Designing a minibinder against a bacterial CENP-V/GFA domain-containing protein

A glutamate sits beside an aspartate in a short loop between two strands, making a distinctly acidic corner on our target, a bacterial CENP-V/GFA domain-containing protein. The site also takes in strands bearing arginines and a methionine near the end of the chain.

Target sequence: MSAEVEGEPIRVSVCHCLACQRRTGSVFGAQARFSRESVKIKGHGKDFVRIGDEGTKSTFTFCPECGATVYYAMAGHEDVIAIPVGAFADPAFPGPTSSVYEERMHGWVAMPRDIEHMR

Starting minibinder, 90 residues: GFLEKLKKINFKALLKLSDDKMYDALFKISKKFSSKNIAIIFIEMAKLASKETRKKVKQMFFEIVQKVHPDGYEAHYGIDPVLIWFKANQ

The predicted pose of the binder on its target:
């Protein structure tokens, strides 16, 4: 299972919230957002549904062969698809323009200076 | 509903408060709302603010929304419209 995209992401962001840390198994989440019409999904994935602190369902679709989350979407906002930046396996992928929940950022992590920082 | 509660907010009075009192009032108002509705409240307030005060209002939004809603996956639905609006209206 894989995702192919056309054009540039609407936005790339880093999120330091504890949900992002837990869900990714890493020290933050990094996601690129695209319009659904820009994303082509190939193959079959499996879904995991979580309910957020506001009661909204988020559906994470992962590759059953490697276990990686390929994309996710929020109920009621399926016109925007989020793809974990790591799913592209591409170190030239565009960097983030925002970093949010920095109050929960690990003390040894640094973010690019010239982006939006939210604590 | 939300629209009725939004209409009852005296944004001009809020904008006259000291920073600490403004934060406390906005936090109390925001505690019961979704990240999307908090975003609407702050954008409406920013429309009435001077350009100098808009930076402060933006900062308060992010401090408050991240405190009220610890789930960043979901909260981005409110965060993103605020980023877009303030970039376009600075």
């Amino acid at each position: 299972m894989s995702a192919e995209v056309e054009g540039e992401p609407i936005r790339v962001s880093v999120c330091h919230c504890l949900a992002c840390q837990r869900r990714t198994g890493s020290v933050f989440g990094a996601q690129a957002r695209f319009s659904r019409e820009s994303v082509k999904i190939k193959g079959h994935g499996k879904d995991f549904v979580r309910i957020g602190d506001e009661g909204t369902k988020s559906t994470f679709t992962f590759c059953p062969e490697c276990g990686a989350t390929v994309y996710y979407a929020m109920a009621g906002h399926e016109d925007v698809i989020a793809i974990p930046v790591g799913a592209f396996a591409d170190p030239a992928f565009p960097g983030p323009t925002s970093s949010v929940y920095e109050e929960r950022m690990h003390g040894w992590v640094a973010m690019p200076r010239d982006i939006e920082h939210m604590r | 509903g939300f629209l009725e509660k939004l209409k009852k907010i005296n944004f001009k009075a809020l904008l006259k408060l000291s920073d600490d009192k403004m934060y406390d009032a906005l936090f109390k108002i925001s505690k019961k709302f979704s990240s999307k509705n908090i975003a609407i409240i702050f954008i409406e307030m920013a429309k009435l603010a001077s350009k100098e005060t808009r930076k402060k209002v933006k900062q308060m939004f992010f401090e408050i929304v991240q405190k009220v809603h610890p789930d960043g996956y979901e909260a981005h639905y409110g965060i993103d419209p605020v980023l877009i609006w303030f970039k376009a209206n600075q």

The binder meets this site mainly with its fifth and sixth helices and the loop joining them, which lies against the acidic pair, target Asp53 and Glu54. Every verdict on binding here, like every structure, comes from computation and not from measurement.

Design 1. What happens if we make the swap R54K in the binder's fifth helix? Prediction: the modelled interface deteriorates. Neither arginine nor lysine keeps a steady hold on the target here. Elsewhere, binder Ala75 gains contact with target Tyr101, while binder Glu74 loses its hydrogen bond to the backbone of target Glu54. Any effect seems indirect, and the starting design remains the running best.

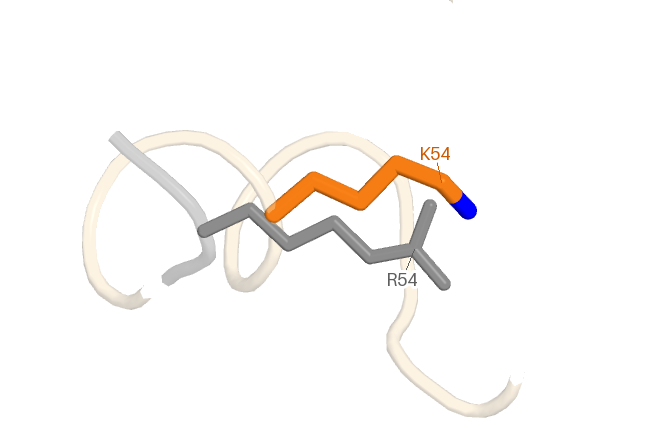
R54K, with no target residue near enough to draw; close-ups show the old side chain in gray, the new one in orange and any target residues in blue. Throughout, dashed lines are the polar contacts of just the one model drawn; the description keeps to bonds found in a majority of the models.

Design 2. What about D71E/I79N, in the connecting loop and sixth helix? Prediction: the pair is predicted to be severely damaging. Binder Asp71 forms a salt bridge with target Arg50 and a backbone hydrogen bond to Asp53, while binder Ile79 only grazes target Val100 and Tyr101. The variant cannot be placed reliably on the target, so we have no new contacts to read and cannot divide the blame.

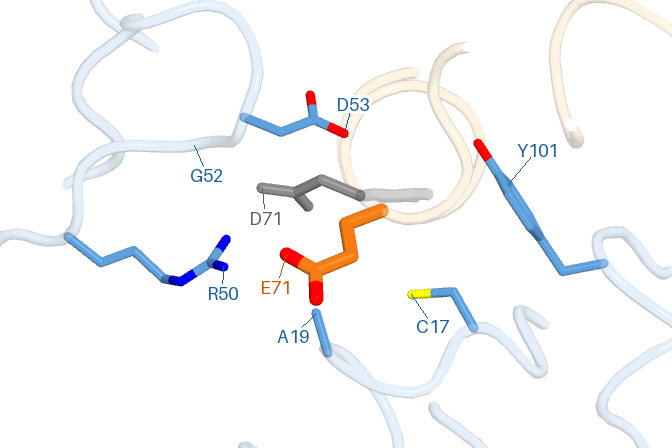
D71E, with the variant laid onto the earlier design's pose, near target Arg50, Gly52, Asp53 and Tyr101.

Design 3. Does it matter if Q66E turns an amide in the fifth helix into an acid? Prediction: predicted affinity decreases sharply. Binder Gln66 rests against target Tyr101 and Met118 and hydrogen-bonds to the Tyr101 backbone, whereas the variant has no dependable pose. Glutamate has nearly the same shape, but its carboxylate cannot donate a hydrogen bond, which may be what this stretch of backbone requires.

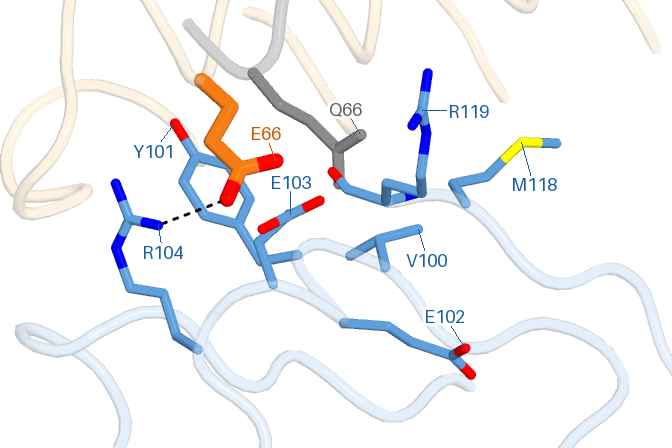
Q66E among target Tyr101, Glu102, Glu103 and Met118.

Design 4. What do you expect from G78A/P81E, both in the sixth helix? Prediction: the modelled interface improves greatly. Neither position holds a steady target contact, before or after. Binder Gln59 gains a hydrogen bond to the backbone of target Arg119, and binder Gln66 exchanges its bond to the target backbone at Tyr101 for one at Glu103. Binder Tyr73 lets go of target Ala19 and Arg23. Glycine and proline both tend to disrupt helices, so a better-formed helix is a plausible cause, though neither swap can be credited alone. Both carry forward into the new running best.

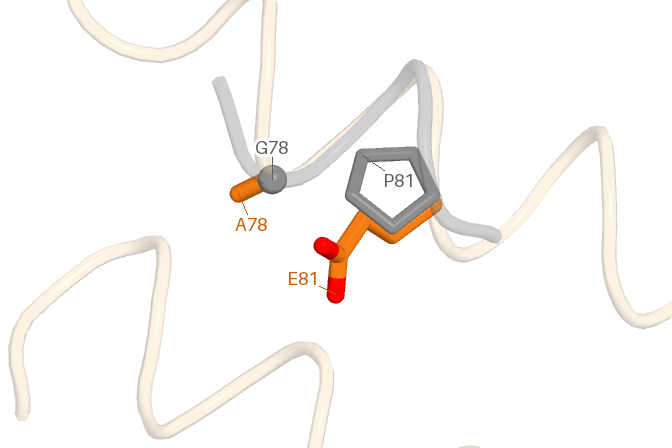
G78A/P81E, with no target residue close enough to appear.

Design 5. How does the sixth helix respond to E74Y/L83V? Prediction: these swaps are expected to reduce affinity. Binder Glu74 hydrogen-bonds to the target backbone from Asp53 through Thr56, and to the Thr56 side chain. Tyrosine lies against target Ile51 and Gly52 and bonds only to the Gly52 backbone. Binder Val83 touches target Glu116, as leucine does. The lost hydrogen bonds are the likelier cause, although the pairing leaves that unproven.

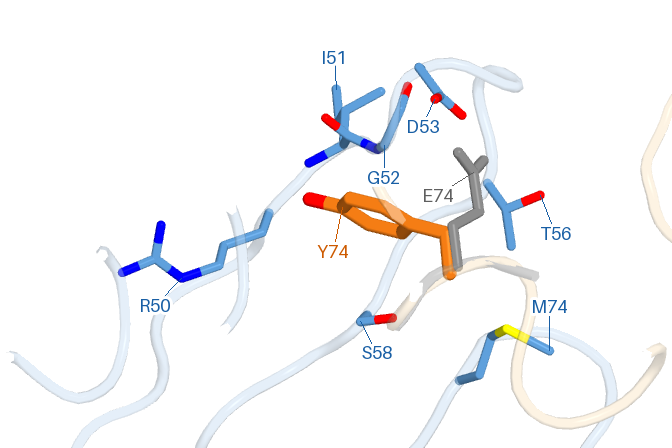
E74Y beside target Ile51, Gly52, Asp53 and Thr56.

Design 6. What does a proline do in the fifth helix, through K51P? Prediction: it is predicted to stabilize the complex. Neither residue steadily touches the target, but binder Val65 now meets target Met118, and binder Tyr73 regains target Ala19. The position appears to be near the start of the helix, where proline often fits well and might steady the backbone. K51P joins the running best.

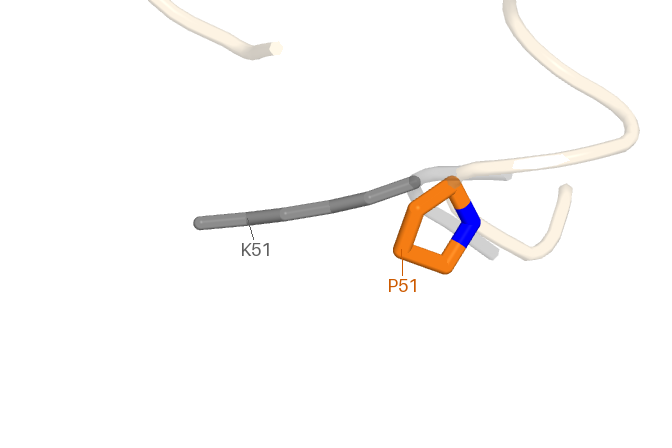
K51P, with no target residue within drawing range.

Design 7. Suppose we alter the connecting loop with H69N/P70Y: what follows? Prediction: predicted affinity decreases. Binder Asn69 keeps histidine's backbone hydrogen bond to target Tyr101 but bonds to target Glu54 in place of Asp53. Binder Pro70 leans on target Asp53, whereas tyrosine there meets target Arg104. Both positions thus give up Asp53, and the loop may also miss proline's rigidity.

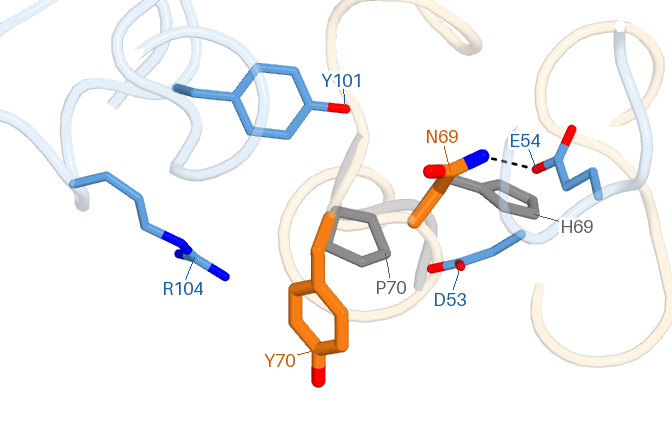
H69N/P70Y with target Asp53, Glu54, Tyr101 and Arg104.

Design 8. Where does S34K/E74F take us? Prediction: the modelled interface deteriorates. In a binder loop, Lys34 settles against target Glu54, which serine only brushes. Binder Phe74 spreads over the target's strands, touching Arg50, Ile51, Ser58 and Met74 among others, but makes none of glutamate's hydrogen bonds. As with tyrosine, aromatic packing seems a poor exchange for those bonds, though a second swap again clouds the comparison.

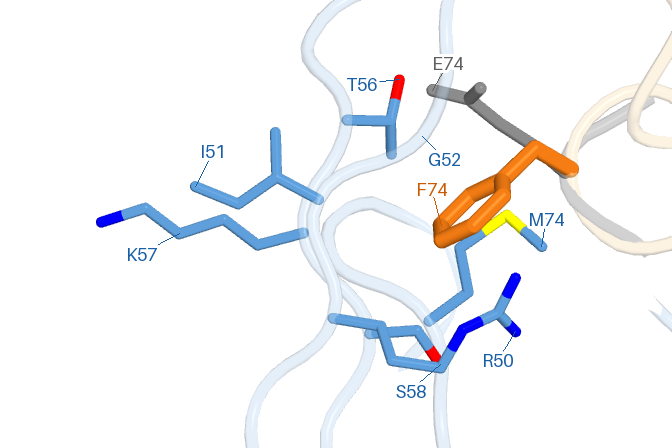
E74F beside target Arg50, Ile51, Gly52, Thr56, Ser58 and Met74.

Design 9. What does D71E do on its own? Prediction: it is predicted to destabilize the complex. Binder Glu71 keeps aspartate's hydrogen bonds with target Asp53, but trades contact with target Gly52 for Ala19. Farther off, binder Val65 leaves target Met118, and binder Gln66 loses its bond to the backbone of target Glu102. Charge is unchanged, so the extra length probably fits the loop less well.

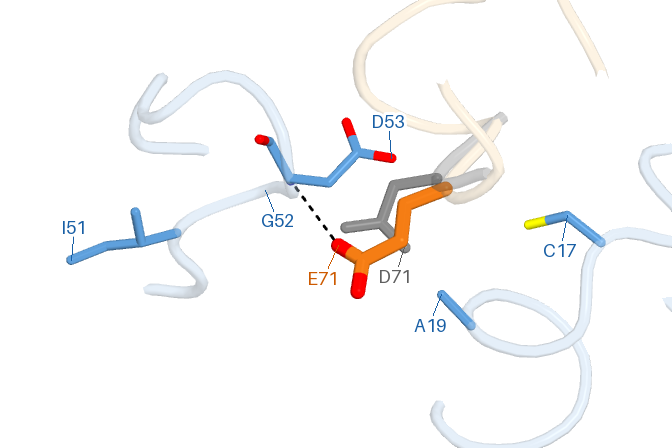
D71E near target Ala19, Gly52 and Asp53.

Design 10. How does an acid compare with an aromatic ring in the sixth helix, in Y77D? Prediction: the swap is expected to reduce affinity. Binder Tyr77 lies against target Arg33, Met74, His77 and Val80. Aspartate abandons that patch for a salt bridge with target Arg11, and binder His76 loses its hydrogen bond to target Arg33. The new charge pair apparently cannot repay the surface that the ring covers.

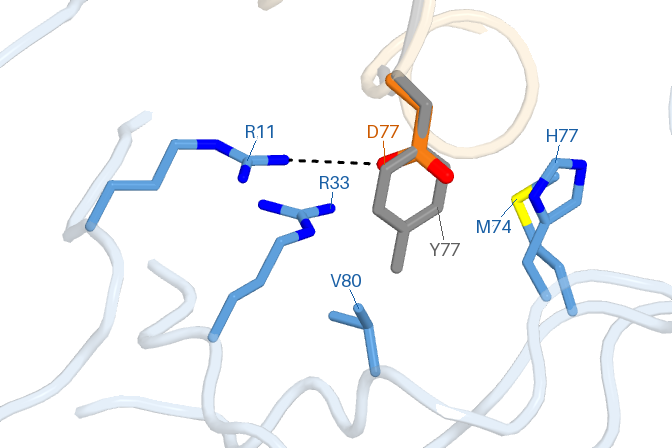
Y77D with target Arg11, Arg33, Met74, His77 and Val80.

Design 11. What is your guess for R54K/H76Q? Prediction: the combination is predicted to be damaging. Binder His76, in the sixth helix, touches and hydrogen-bonds to target Arg33; glutamine instead touches target Cys15 and bonds to Gln31. Binder position 54 still has no steady target contact. Because R54K alone is unfavorable in the starting design, we cannot assign this loss to H76Q.

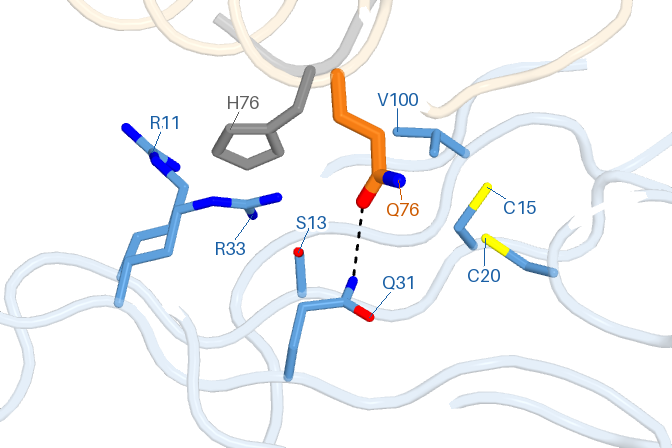
H76Q near target Cys15, Gln31 and Arg33.

Design 12. What if L83R puts a positive charge farther along the sixth helix? Prediction: predicted affinity decreases. Binder Leu83 rests on target Glu116. Arginine adds a salt bridge to that residue and contact with target Met118, but also comes close to the positive target Arg11. Repulsion may outweigh the gain, as may the loss of hydrogen bonds from binder Gln59 and Gln66 to the target backbone at Arg119 and Glu102.

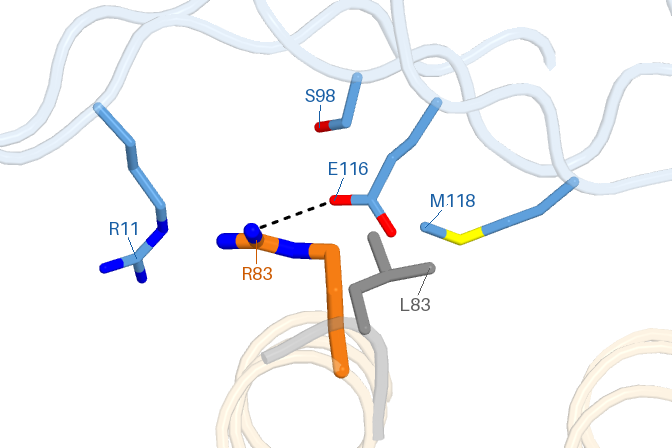
L83R among target Arg11, Ser98, Glu116 and Met118.

Design 13. How much does side-chain length matter in E74D? Prediction: the swap is predicted to be tolerated, with essentially no change. Binder Asp74 loses the bonds to the target backbone at Gly55 and Thr56, but keeps those at Asp53 and Glu54 and the one to the Thr56 side chain. A carboxylate accepting hydrogen bonds from this loop seems to matter more than its exact reach. The running best retains Glu74.

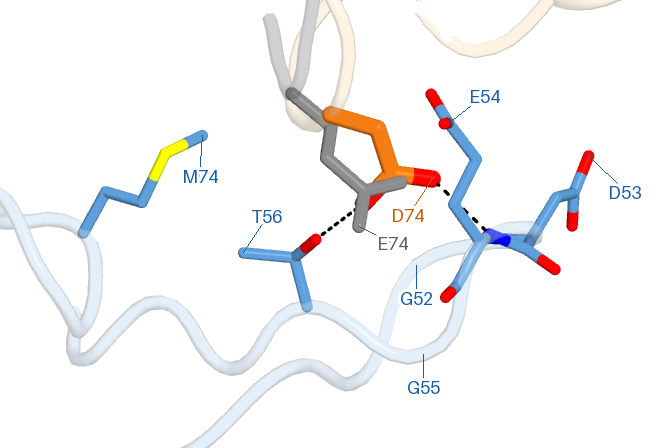
E74D beside target Gly52, Asp53, Glu54, Gly55 and Thr56.

Design 14. What comes of exchanging one hydrophobic residue for another in the fifth helix, with F62L? Prediction: the modelled interface deteriorates severely. Leucine touches target Met118, as phenylalanine does, so the local contacts do not explain the size of the drop. Nearby, binder Val65 leaves Met118, and binder Gln59 and Gln66 lose bonds to the target backbone at Arg119 and Glu103. Perhaps the larger ring seats this whole face of the helix.

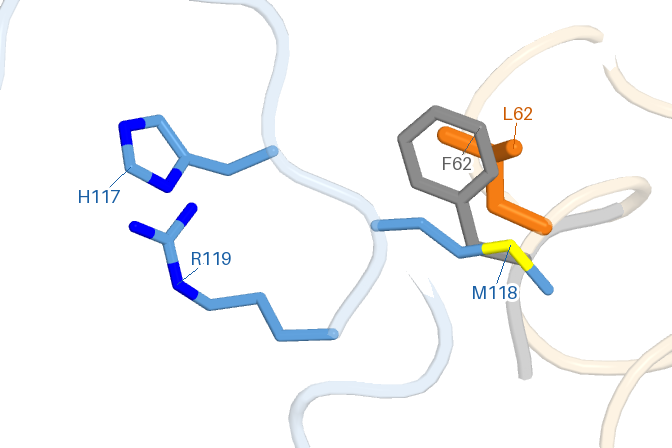
F62L with target His117, Met118 and Arg119.

Design 15. What of E52K/D71E, which pairs a charge reversal in the fifth helix with the longer loop acid? Prediction: together they are predicted to destabilize the complex. Binder position 52 has no lasting target contact with either charge. Binder Glu71 again trades target Gly52 for Ala19, and binder Gln66 loses its bond to the backbone of target Glu103. The outcome resembles that of D71E alone, with no sign that E52K compensates.

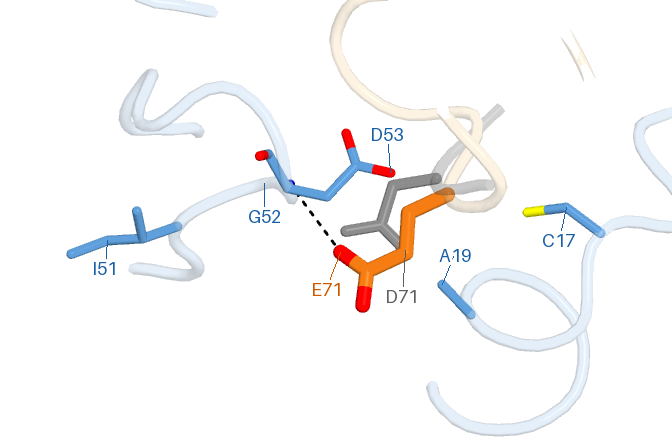
D71E alongside target Cys17, Ala19, Ile51, Gly52 and Asp53.

Design 16. How does a large aromatic side chain fare in Q66W? Prediction: it is expected to reduce affinity greatly. Tryptophan touches target Tyr101, Glu103 and Arg119, but lacks glutamine's contact with Met118 and its bonds to the Glu102 and Glu103 backbone. The salt bridge between binder Lys67 and target Glu103 also disappears. Taken with Q66E, this suggests that the position suits a slim, neutral hydrogen-bond donor.

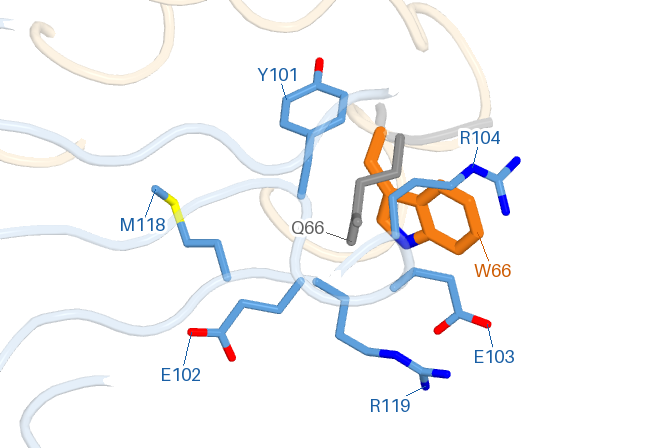
Q66W among target Tyr101, Glu102, Glu103, Met118 and Arg119.

The best overall is design 6, which carries K51P/G78A/P81E. Its interface is modelled with confidence, and its predicted affinity is far above that of the start.

Final sequence: GFLEKLKKINFKALLKLSDDKMYDALFKISKKFSSKNIAIIFIEMAKLASPETRKKVKQMFFEIVQKVHPDGYEAHYAIDEVLIWFKANQ

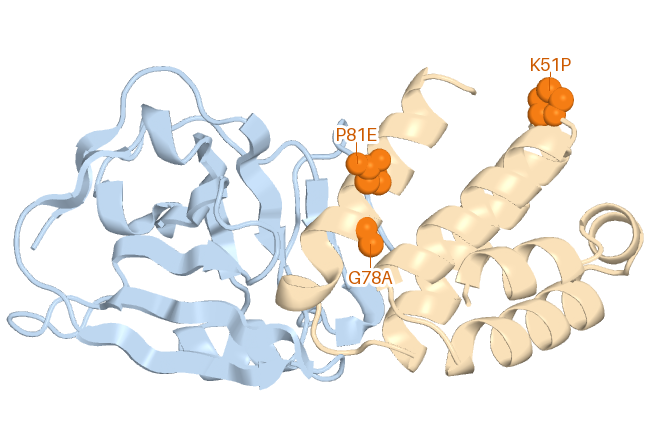
The whole final complex, with the target pale blue, the binder pale orange and the side chains that differ from the start as orange spheres.

So what does this target want from a binder? At the target's acidic loop, the predictions favor a carboxylate at binder position 74, either glutamate or aspartate, bonding to the backbone despite the nearby negative charges. Beside it they favor the short binder Asp71, and keeping His69 and Pro70 as a pair. Around target Met118 and Tyr101 to Glu103, they favor the ring of binder Phe62 and the neutral amide of Gln66, the positions where single swaps cost most. Along the binder's sixth helix, they favor Tyr77 covering the patch by target Arg33 and Met74, and an uncharged Leu83 against target Glu116.

The predictions discourage trading hydrogen bonds to the target's backbone for aromatic bulk, and adding salt bridges that sacrifice packing or approach a like charge. The predicted gains all come from positions without steady target contact, so the favored course is to keep the contact residues and tune the helices that present them.